# Substitutions in a nanobody against a helix-hairpin-helix domain-containing protein

The target is a helix-hairpin-helix domain-containing protein: MEVLMKRWNFVGCAVMALLWVSCATLSQLEAKRIDINTASRSQLETLPGIGPAVAQRIIEGRPYHNVKGLLNIKGIDMQRLKAIEPYITVVE

The starting nanobody, numbered sequentially along its chain, is: QVQLQESGGGLVQAGGSLRLSCAASGNTFNIKSVGWYRQAPGKEREFVAGIGTRFTYYADSVKGRFTISRDNAKNTVYLQMNSLKPEDTAVYYCAAIDLVRRKKYWGQGTQVTVSS

Structure prediction before any mutation:
């Protein structure tokens, strides 16, 4: 049973290989980053470790001039900011 | 329409201090946050410090040396710059965000030159 779980890691390796091959497409996906000044609460909730309460606090703390402003939000420390930073932007 | 005017720039020796002002005029009702940015020759404009309704925050390169503050009665935001280094030499711009219009307003900039 548990040997099969380790074998599905071969599928995970294929997904990682696809991610390597699609490094350029990952760069293209960054054009769809979530803007912390304008995104809906539900969009913010898609971010790693961002639940409804934290998402609401992000909205209430708008506007932001830089993503570091999120460090003022209860529930977002430096580790959390680094985890979400690839998926967010401050447009203009 | 919102107009921002920076002032207080100039020439200062390394280790010195300078206070920049950003005066806002016009339709400032929706302006809830002001930020300072800077652009050194040949470099991209970079964030320096921001102040929102209850928060201040800083770029790592200036934290502990620069302090942003606000005087709401004067519609003015200040940047107190202490322990200045030659690397702080740049044109400093203030910017204000209007979330209703999704628009950022910029001042014209003030030159800060830090000599060694």
């Amino acid at each position: 049973m548990e040997v099969l779980m380790k074998r599905w890691n071969f599928v995970g390796c294929a997904v990682m290989a696809l991610l390597w091959v699609s490094c350029a497409t990952l760069s293209q996906l960054e054009a769809k980053r979530i803007d912390i000044n304008t995104a809906s609460r539900s969009q913010l909730e898609t971010l790693p470790g961002i639940g409804p309460a934290v998402a609401q606090r992000i909205i209430e703390g708008r506007p932001y001039h830089n993503v570091k402003g999120l460090l003022n939000i209860k529930g977002i420390d430096m580790q959390r900011l680094k985890a979400i930073e690839p998926y967010i932007t401050v447009v203009e | 329409q919102v107009q921002l005017q920076e002032s207080g720039g100039g020439l200062v020796q390394a280790g010195g201090s300078l206070r920049l002002s950003c005066a806002a005029s016009g339709n400032t009702f929706n302006i809830k946050s002001v930020g300072w940015y800077r652009q050194a020759p040949g470099k991209e404009r970079e964030f320096v410090a921001g102040i929102g309704t209850r928060f201040t925050y800083y770029a790592d390169s200036v934290k502990g040396r620069f302090t942003i503050s606000r005087d709401n009665a004067k519609n003015t935001v200040y940047l107190q710059m202490n322990s200045l280094k030659p690397e702080d030499t740049a044109v400093y711009y203030c910017a204000a965000i209007d979330l209703v219009r999704r628009k950022k307003y910029w001042g014209q900039g003030t030159q800060v030159t830090v000599s060694s």

All structures and effects on binding here are computed from a model of the interface, not measured.

## Design 1: p.Phe55Met

The binder is changed by p.Phe55Met, and the predicted result is impaired binding. Phe55, in CDR2, starts out against target Asn72 and Ile73. With flexible methionine replacing the ring, the complex cannot be modelled reliably, so its new contacts are unknown. The starting nanobody remains the current lead.

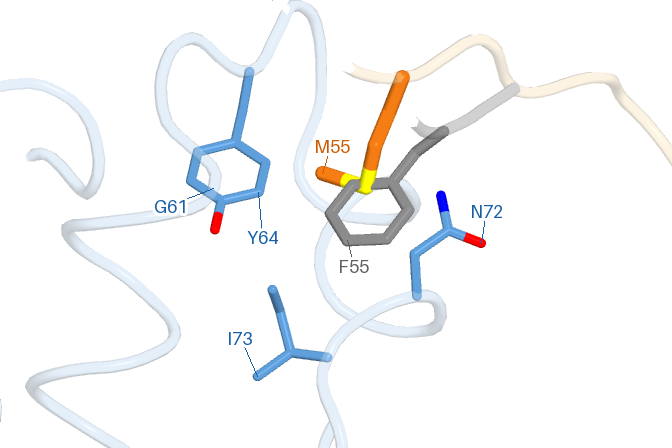
p.Phe55Met near target Asn72 and Ile73, with the old side chain gray, the new one orange and target residues blue. Throughout, dashed lines are the polar contacts of just the one model drawn; the text counts only contacts that most of the models share.

## Design 2: p.Ser33Arg

The substitution p.Ser33Arg weakens predicted binding. Ser33 of CDR1 rests on target Pro63 and hydrogen-bonds to target His65. The variant has no dependable placement; arginine is probably too long for such close quarters.

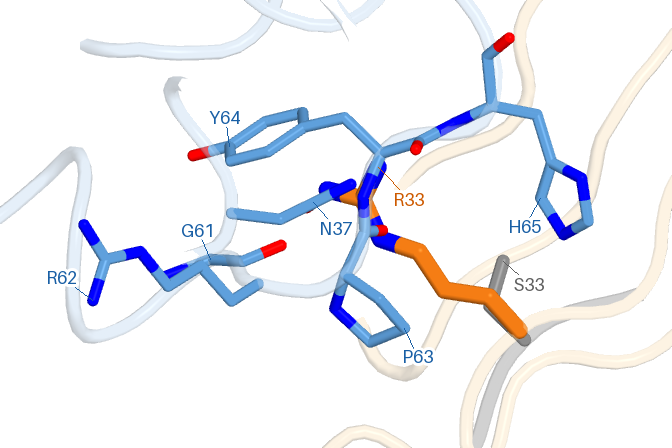
p.Ser33Arg, overlaid on the earlier pose, near target Pro63, Tyr64 and His65.

## Design 3: p.Ala95Phe and p.Ile97Leu

With p.Ala95Phe and p.Ile97Leu, affinity is estimated to be lower than the current lead's. In CDR3, Ala95 grazes target His65, while Ile97 lies against target Pro63 and His65. The new arrangement is uncertain, and either added bulk or altered branching could be responsible.

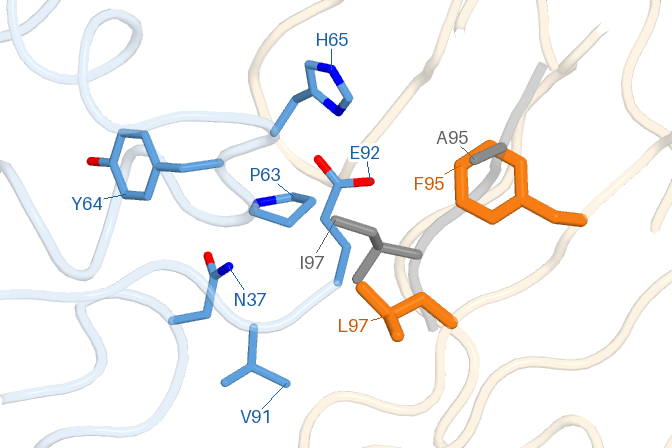
p.Ala95Phe and p.Ile97Leu near target Pro63, Tyr64 and His65.

## Design 4: p.Ile97Trp

For binding the target, p.Ile97Trp is predicted to be detrimental. No convincing complex emerges, suggesting that a broad indole fits poorly where isoleucine meets target Pro63 and His65.

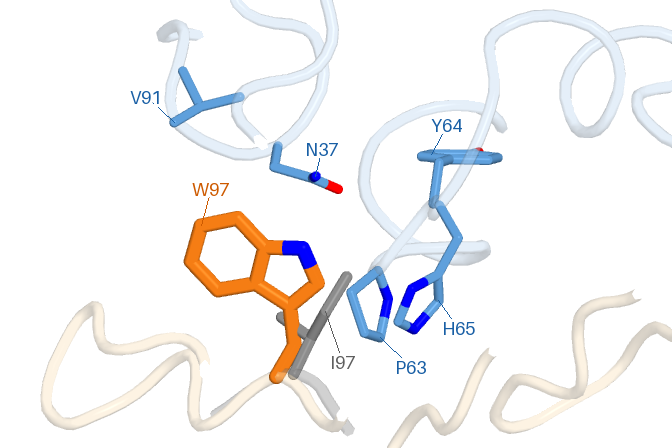
p.Ile97Trp near target Asn37, Pro63 and His65.

## Design 5: p.Thr56Asp

The substitution p.Thr56Asp is expected to strengthen the complex. It adds a negative charge to CDR2, but threonine and aspartate both only brush target Asn72, so the contacts do not explain the gain. This design becomes the current lead.

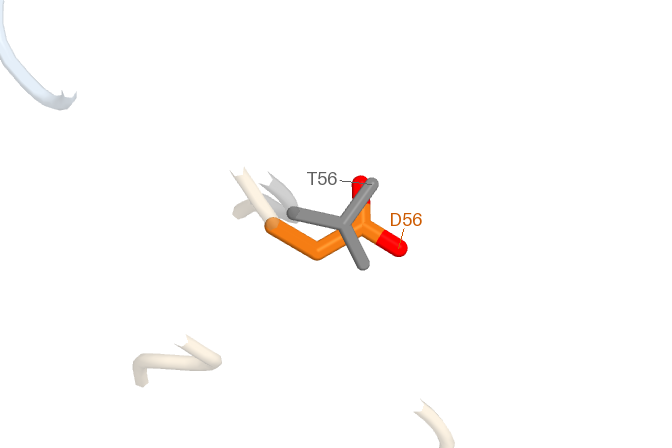
p.Thr56Asp, with no target residue close enough to draw.

## Design 6: p.Tyr57Ser and p.Ile97Val

The binder receives p.Tyr57Ser and p.Ile97Val, and a severe impairment of predicted binding follows. Tyr57 of CDR2 hydrogen-bonds to the target's His65 backbone and lies across its Asn66, Lys68 and Gly69; binder Ile97 covers target Pro63 and His65. The variant cannot be placed with confidence. Shortening both side chains probably sacrifices packing, though their effects cannot be separated.

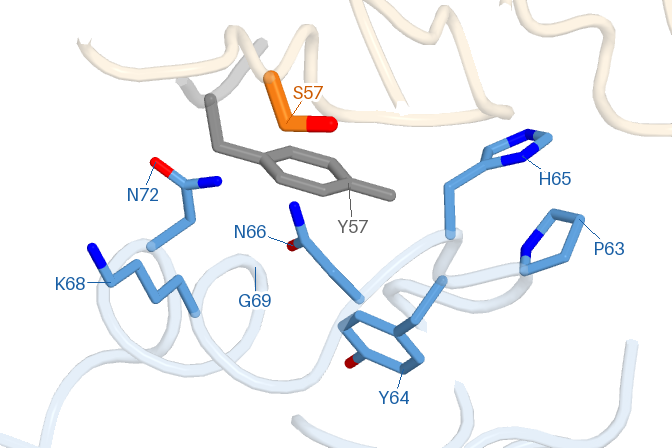
p.Tyr57Ser near target His65, Asn66, Lys68 and Gly69.

## Design 7: p.Phe55Gln and p.Ile97Gln

Together, p.Phe55Gln and p.Ile97Gln greatly weaken modelled binding. In the current lead, Phe55 contacts target Gly61, Tyr64, Gly69 and Asn72, and Ile97 contacts target Pro63 and His65. The glutamines' contacts are unresolved, but burying polar amides without hydrogen-bond partners could be costly at either site.

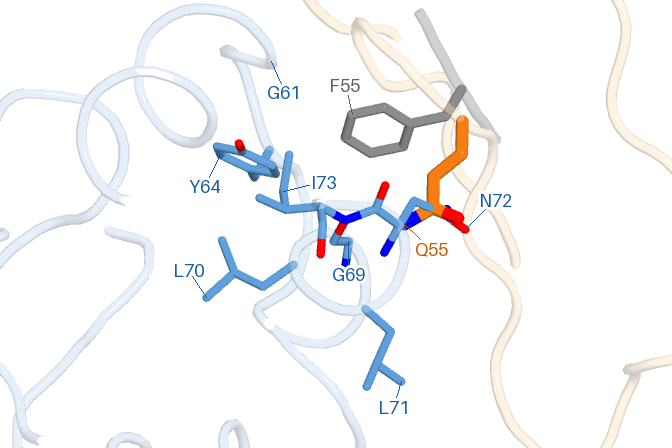
p.Phe55Gln, overlaid on the earlier pose, near target Gly61, Tyr64, Gly69 and Asn72.

## Design 8: p.Phe55Leu

The p.Phe55Leu variant's affinity is estimated to be far below the current lead's. Leucine replaces the ring beside target Tyr64 and Asn72, and no reliable pose results. Keeping this position hydrophobic is apparently not enough.

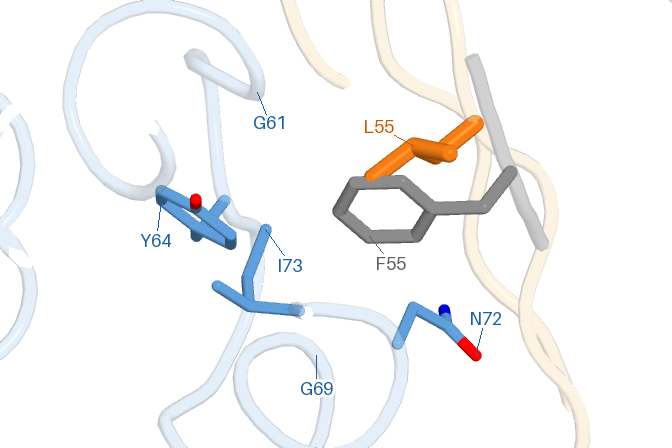
p.Phe55Leu near target Gly61, Tyr64, Gly69 and Asn72.

## Design 9: p.Thr53Val and p.Ala96Ser

As far as predicted binding goes, p.Thr53Val with p.Ala96Ser is beneficial. Neither residue at CDR2 position 53 touches the target consistently, and CDR3 position 96 only skims target His65 before and after. Elsewhere, binder Arg102 gains packing against target Thr38, while binder Ser33 loses a backbone hydrogen bond to target His65. These changes give no clear explanation, and neither substitution can be credited alone. Both join Asp56 in the current lead.

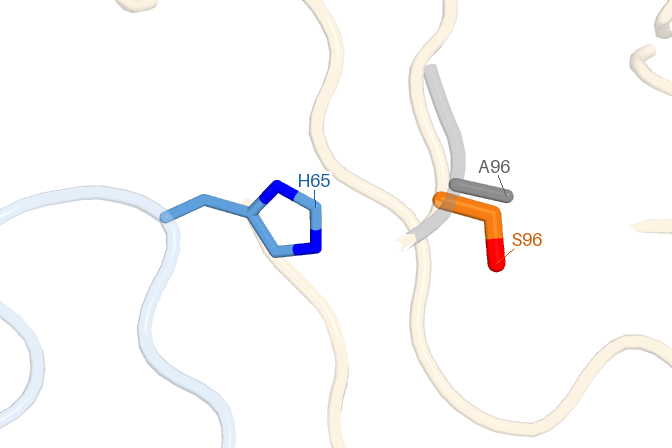
p.Ala96Ser beside target His65.

## Design 10: p.Arg102Gly

The substitution p.Arg102Gly is expected to weaken the complex greatly. Arg102 of CDR3 leans on target Thr38, whereas glycine hardly reaches target Thr38 or Val91. Binder Lys104 gains a hydrogen bond to that valine's backbone, but binder Phe55 loses its packing against target Tyr64 and Gly69. The arginine may therefore help seat the wider interface.

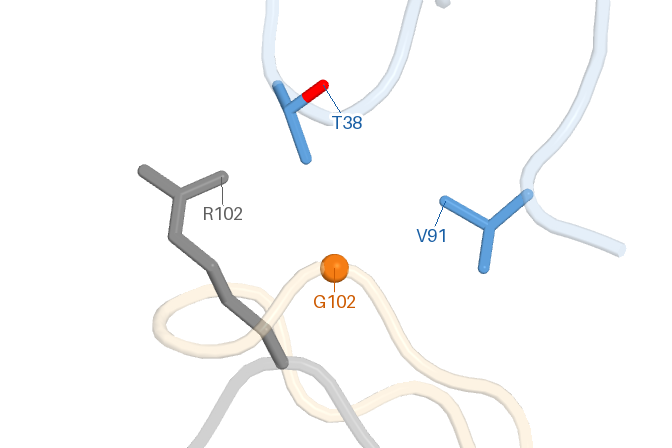
p.Arg102Gly near target Thr38 and Val91.

## Design 11: p.Phe55Ile and p.Ser96Gly

The binder is altered by p.Phe55Ile and p.Ser96Gly, and computed binding falls sharply. Ile55 trades phenylalanine's broad footprint for packing against target Leu71 and Asn72, with a backbone hydrogen bond to the latter. Gly96 loses serine's faint contact with target His65. Binder Lys32 and Tyr57 gain packing against target Pro63 and His65, respectively, while binder Arg54 and Lys104 lose theirs against target Glu60 and Glu92. Either substitution could drive this rearrangement.

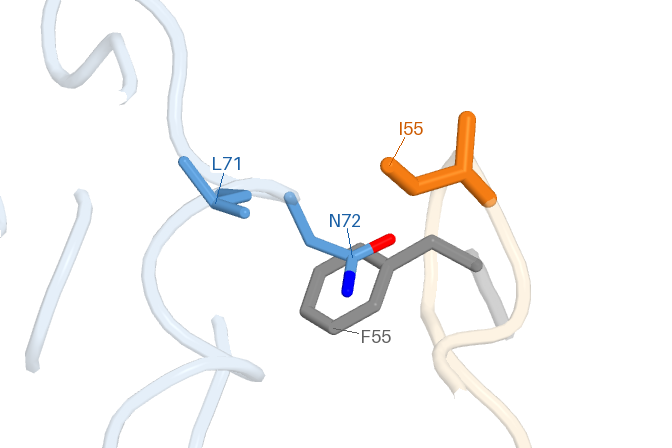
p.Phe55Ile near target Leu71 and Asn72, with the old binder overlaid on the new pose.

## Design 12: p.Phe55Thr and p.Tyr57Trp

Combining p.Phe55Thr and p.Tyr57Trp markedly weakens predicted binding. The pair removes the ring beside target Tyr64 and the tyrosine that bonds to the target's His65 backbone, leaving the pose uncertain. Tryptophan may be unable to reproduce that bond, but its effect is not isolated.

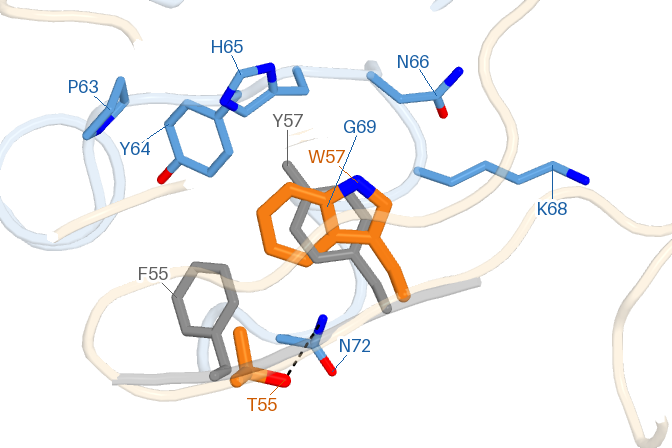
p.Phe55Thr and p.Tyr57Trp near target Tyr64, His65, Gly69 and Asn72.

## Design 13: p.Gly35Thr

The estimated affinity of the p.Gly35Thr variant is much lower than the current lead's. Gly35 of CDR1 hydrogen-bonds through its backbone to target His65. Threonine yields no trustworthy complex, plausibly because its branched side chain obstructs the histidine's approach.

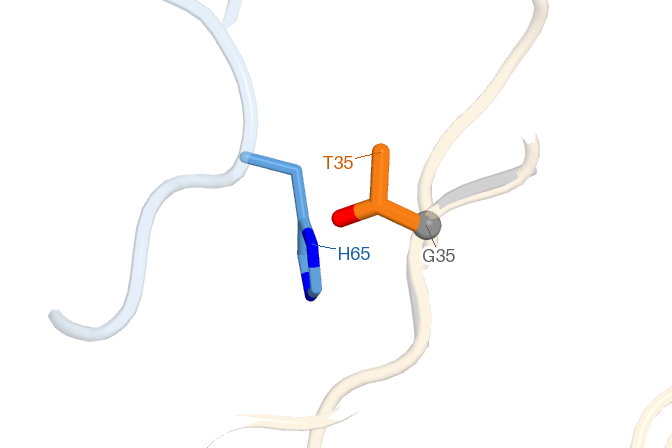
p.Gly35Thr, overlaid on the earlier pose, beside target His65.

## Design 14: p.Leu99Phe

For target binding, p.Leu99Phe is predicted to be strongly detrimental. Leu99 of CDR3 nestles against target Asn37, Arg62 and Pro63; phenylalanine loses the arginine contact, and the binder shifts. Binder Ile51, Val53 and Tyr57 find new hydrogen bonds, but binder Ser33, Gly35 and Tyr37 each lose one to target His65. The larger ring seems to push the nanobody out of register around that histidine.

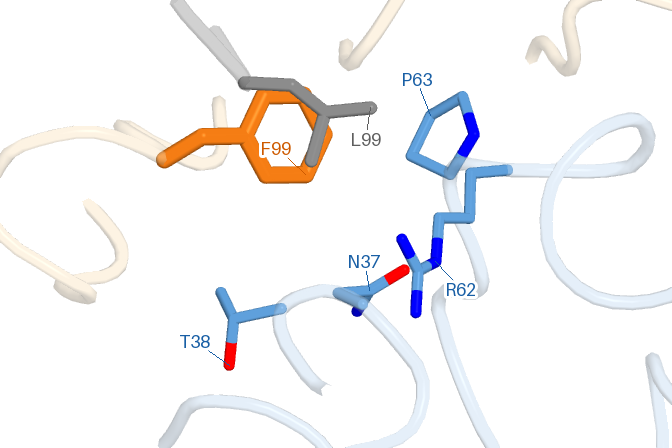
p.Leu99Phe near target Asn37, Thr38, Arg62 and Pro63.

## Design 15: p.Phe55Gly

The substitution p.Phe55Gly is expected to strengthen the complex greatly. Glycine gives up the ring's packing against target Gly61, Tyr64, Gly69 and Asn72, keeping only a glancing contact with the last, and binder Arg54 loses packing against target Glu60. In exchange, binder Ser33 gains a hydrogen bond to the target's Pro63 backbone and recovers its own backbone bond to target His65, against which binder Tyr37 now packs.

Glycine may let CDR2 bend or approach in a way that seats the central contacts better. That would fit the poorer predictions for methionine and leucine, and for the pairs containing glutamine, isoleucine or threonine: all lose the ring without gaining glycine's freedom. This design becomes the current lead.

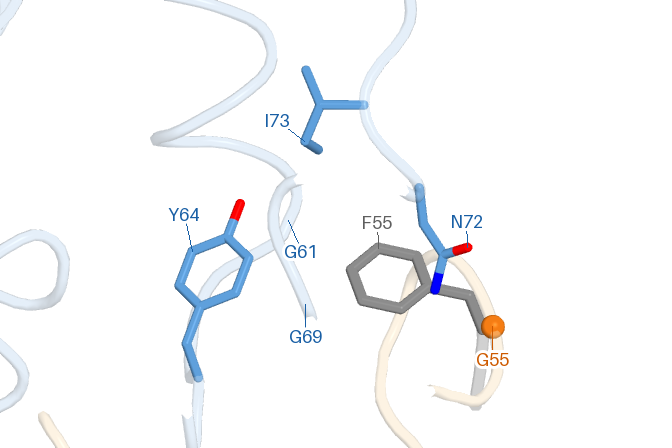
p.Phe55Gly near target Gly61, Tyr64, Gly69 and Asn72.

## Design 16: p.Ile97Leu

The binder is changed by p.Ile97Leu, this time alone, and predicted binding is impaired. Leucine keeps isoleucine's contacts with target Pro63 and His65 and adds target Tyr64, but binder Ser33 loses its bond to the proline's backbone. Moving the branch point apparently costs more in polar geometry than it returns in packing.

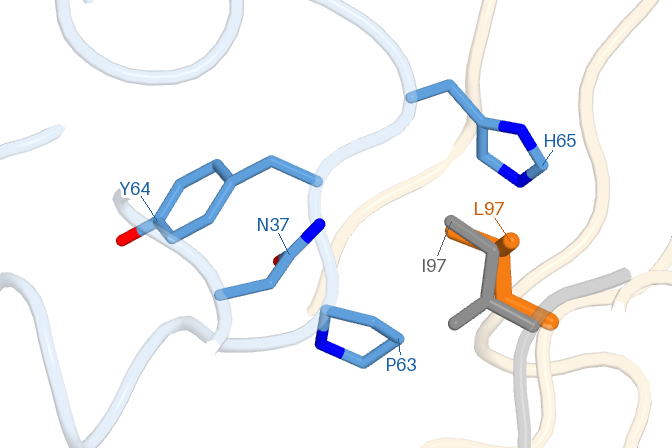
p.Ile97Leu near target Pro63, Tyr64 and His65.

## Design 17: p.Tyr57Lys and p.Ile97Val

Together, p.Tyr57Lys and p.Ile97Val severely weaken computed binding. No dependable pose emerges. Lysine probably cannot match tyrosine's flat packing and hydrogen bond, and may be repelled by target Lys68, while valine offers less surface to target Pro63 and His65. Since Design 6 also contains Val97, neither design isolates the loss of tyrosine.

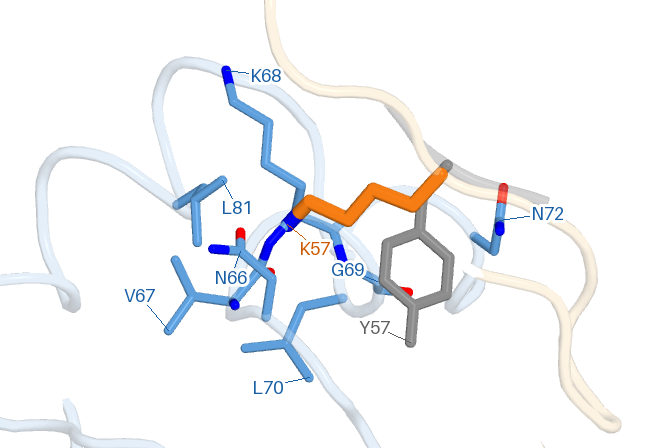
p.Tyr57Lys, overlaid on the earlier pose, near target Asn66, Lys68 and Gly69.

## Design 18: p.Asp56Gln

The p.Asp56Gln variant's affinity is estimated to be close to the current lead's. Binder Asp56 now hydrogen-bonds to target Asn72 through its backbone, and glutamine does the same, suggesting that the charge matters little in this setting. Asp56 is retained.

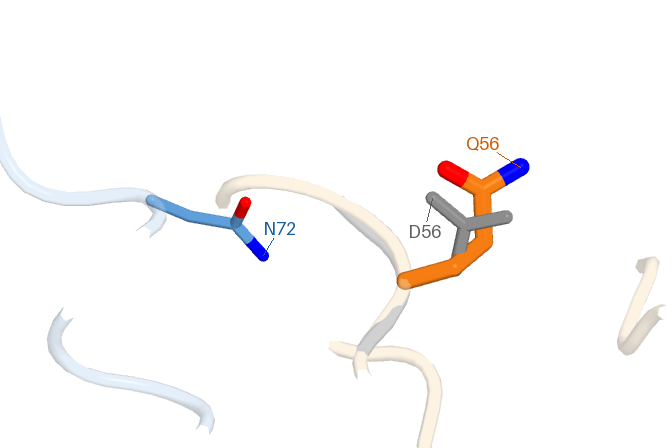
p.Asp56Gln beside target Asn72.

## The final design and what the target favors

The best overall is Design 15, carrying p.Thr53Val, p.Phe55Gly, p.Thr56Asp and p.Ala96Ser. Its interface is modelled with confidence, and its predicted binding is far better than the starting nanobody's.

Its sequence is: QVQLQESGGGLVQAGGSLRLSCAASGNTFNIKSVGWYRQAPGKEREFVAGIGVRGDYYADSVKGRFTISRDNAKNTVYLQMNSLKPEDTAVYYCASIDLVRRKKYWGQGTQVTVSS

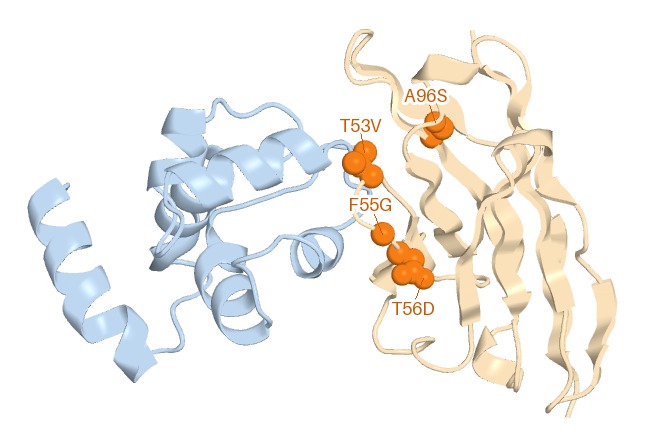
The final complex, with the target pale blue, the binder pale orange and side chains that differ from the start as orange spheres.

The predictions favor a binder built around target His65 and Pro63. Small residues, Ser33 and Gly35, and two tyrosines, Tyr37 and Tyr57, supply the binder's hydrogen bonds to the histidine, while framework Phe47 packs against it. The binder's aliphatic Ile97 and Leu99 cover the proline, where shape appears to matter as much as hydrophobicity. Around this core, binder Arg54, Asp60 and Lys104 form salt bridges with target Glu60, Lys68 and Glu92, respectively, although these three, like Tyr37 and Phe47, are never varied.

Elsewhere on the binder, the predictions favor glycine at 55, accept aspartate or glutamine at 56, and support Val53 and Ser96 as a pair. They disfavor added bulk at 33, 35, 97 and 99, leucine at 97, medium-sized side chains at 55, and glycine at 102, even though Arg102 is not among the final contacts. Every pair that replaces Tyr57 also fares much worse. Above all, they favor preserving the hydrogen bonds around target His65 and Pro63, even at the expense of packing elsewhere.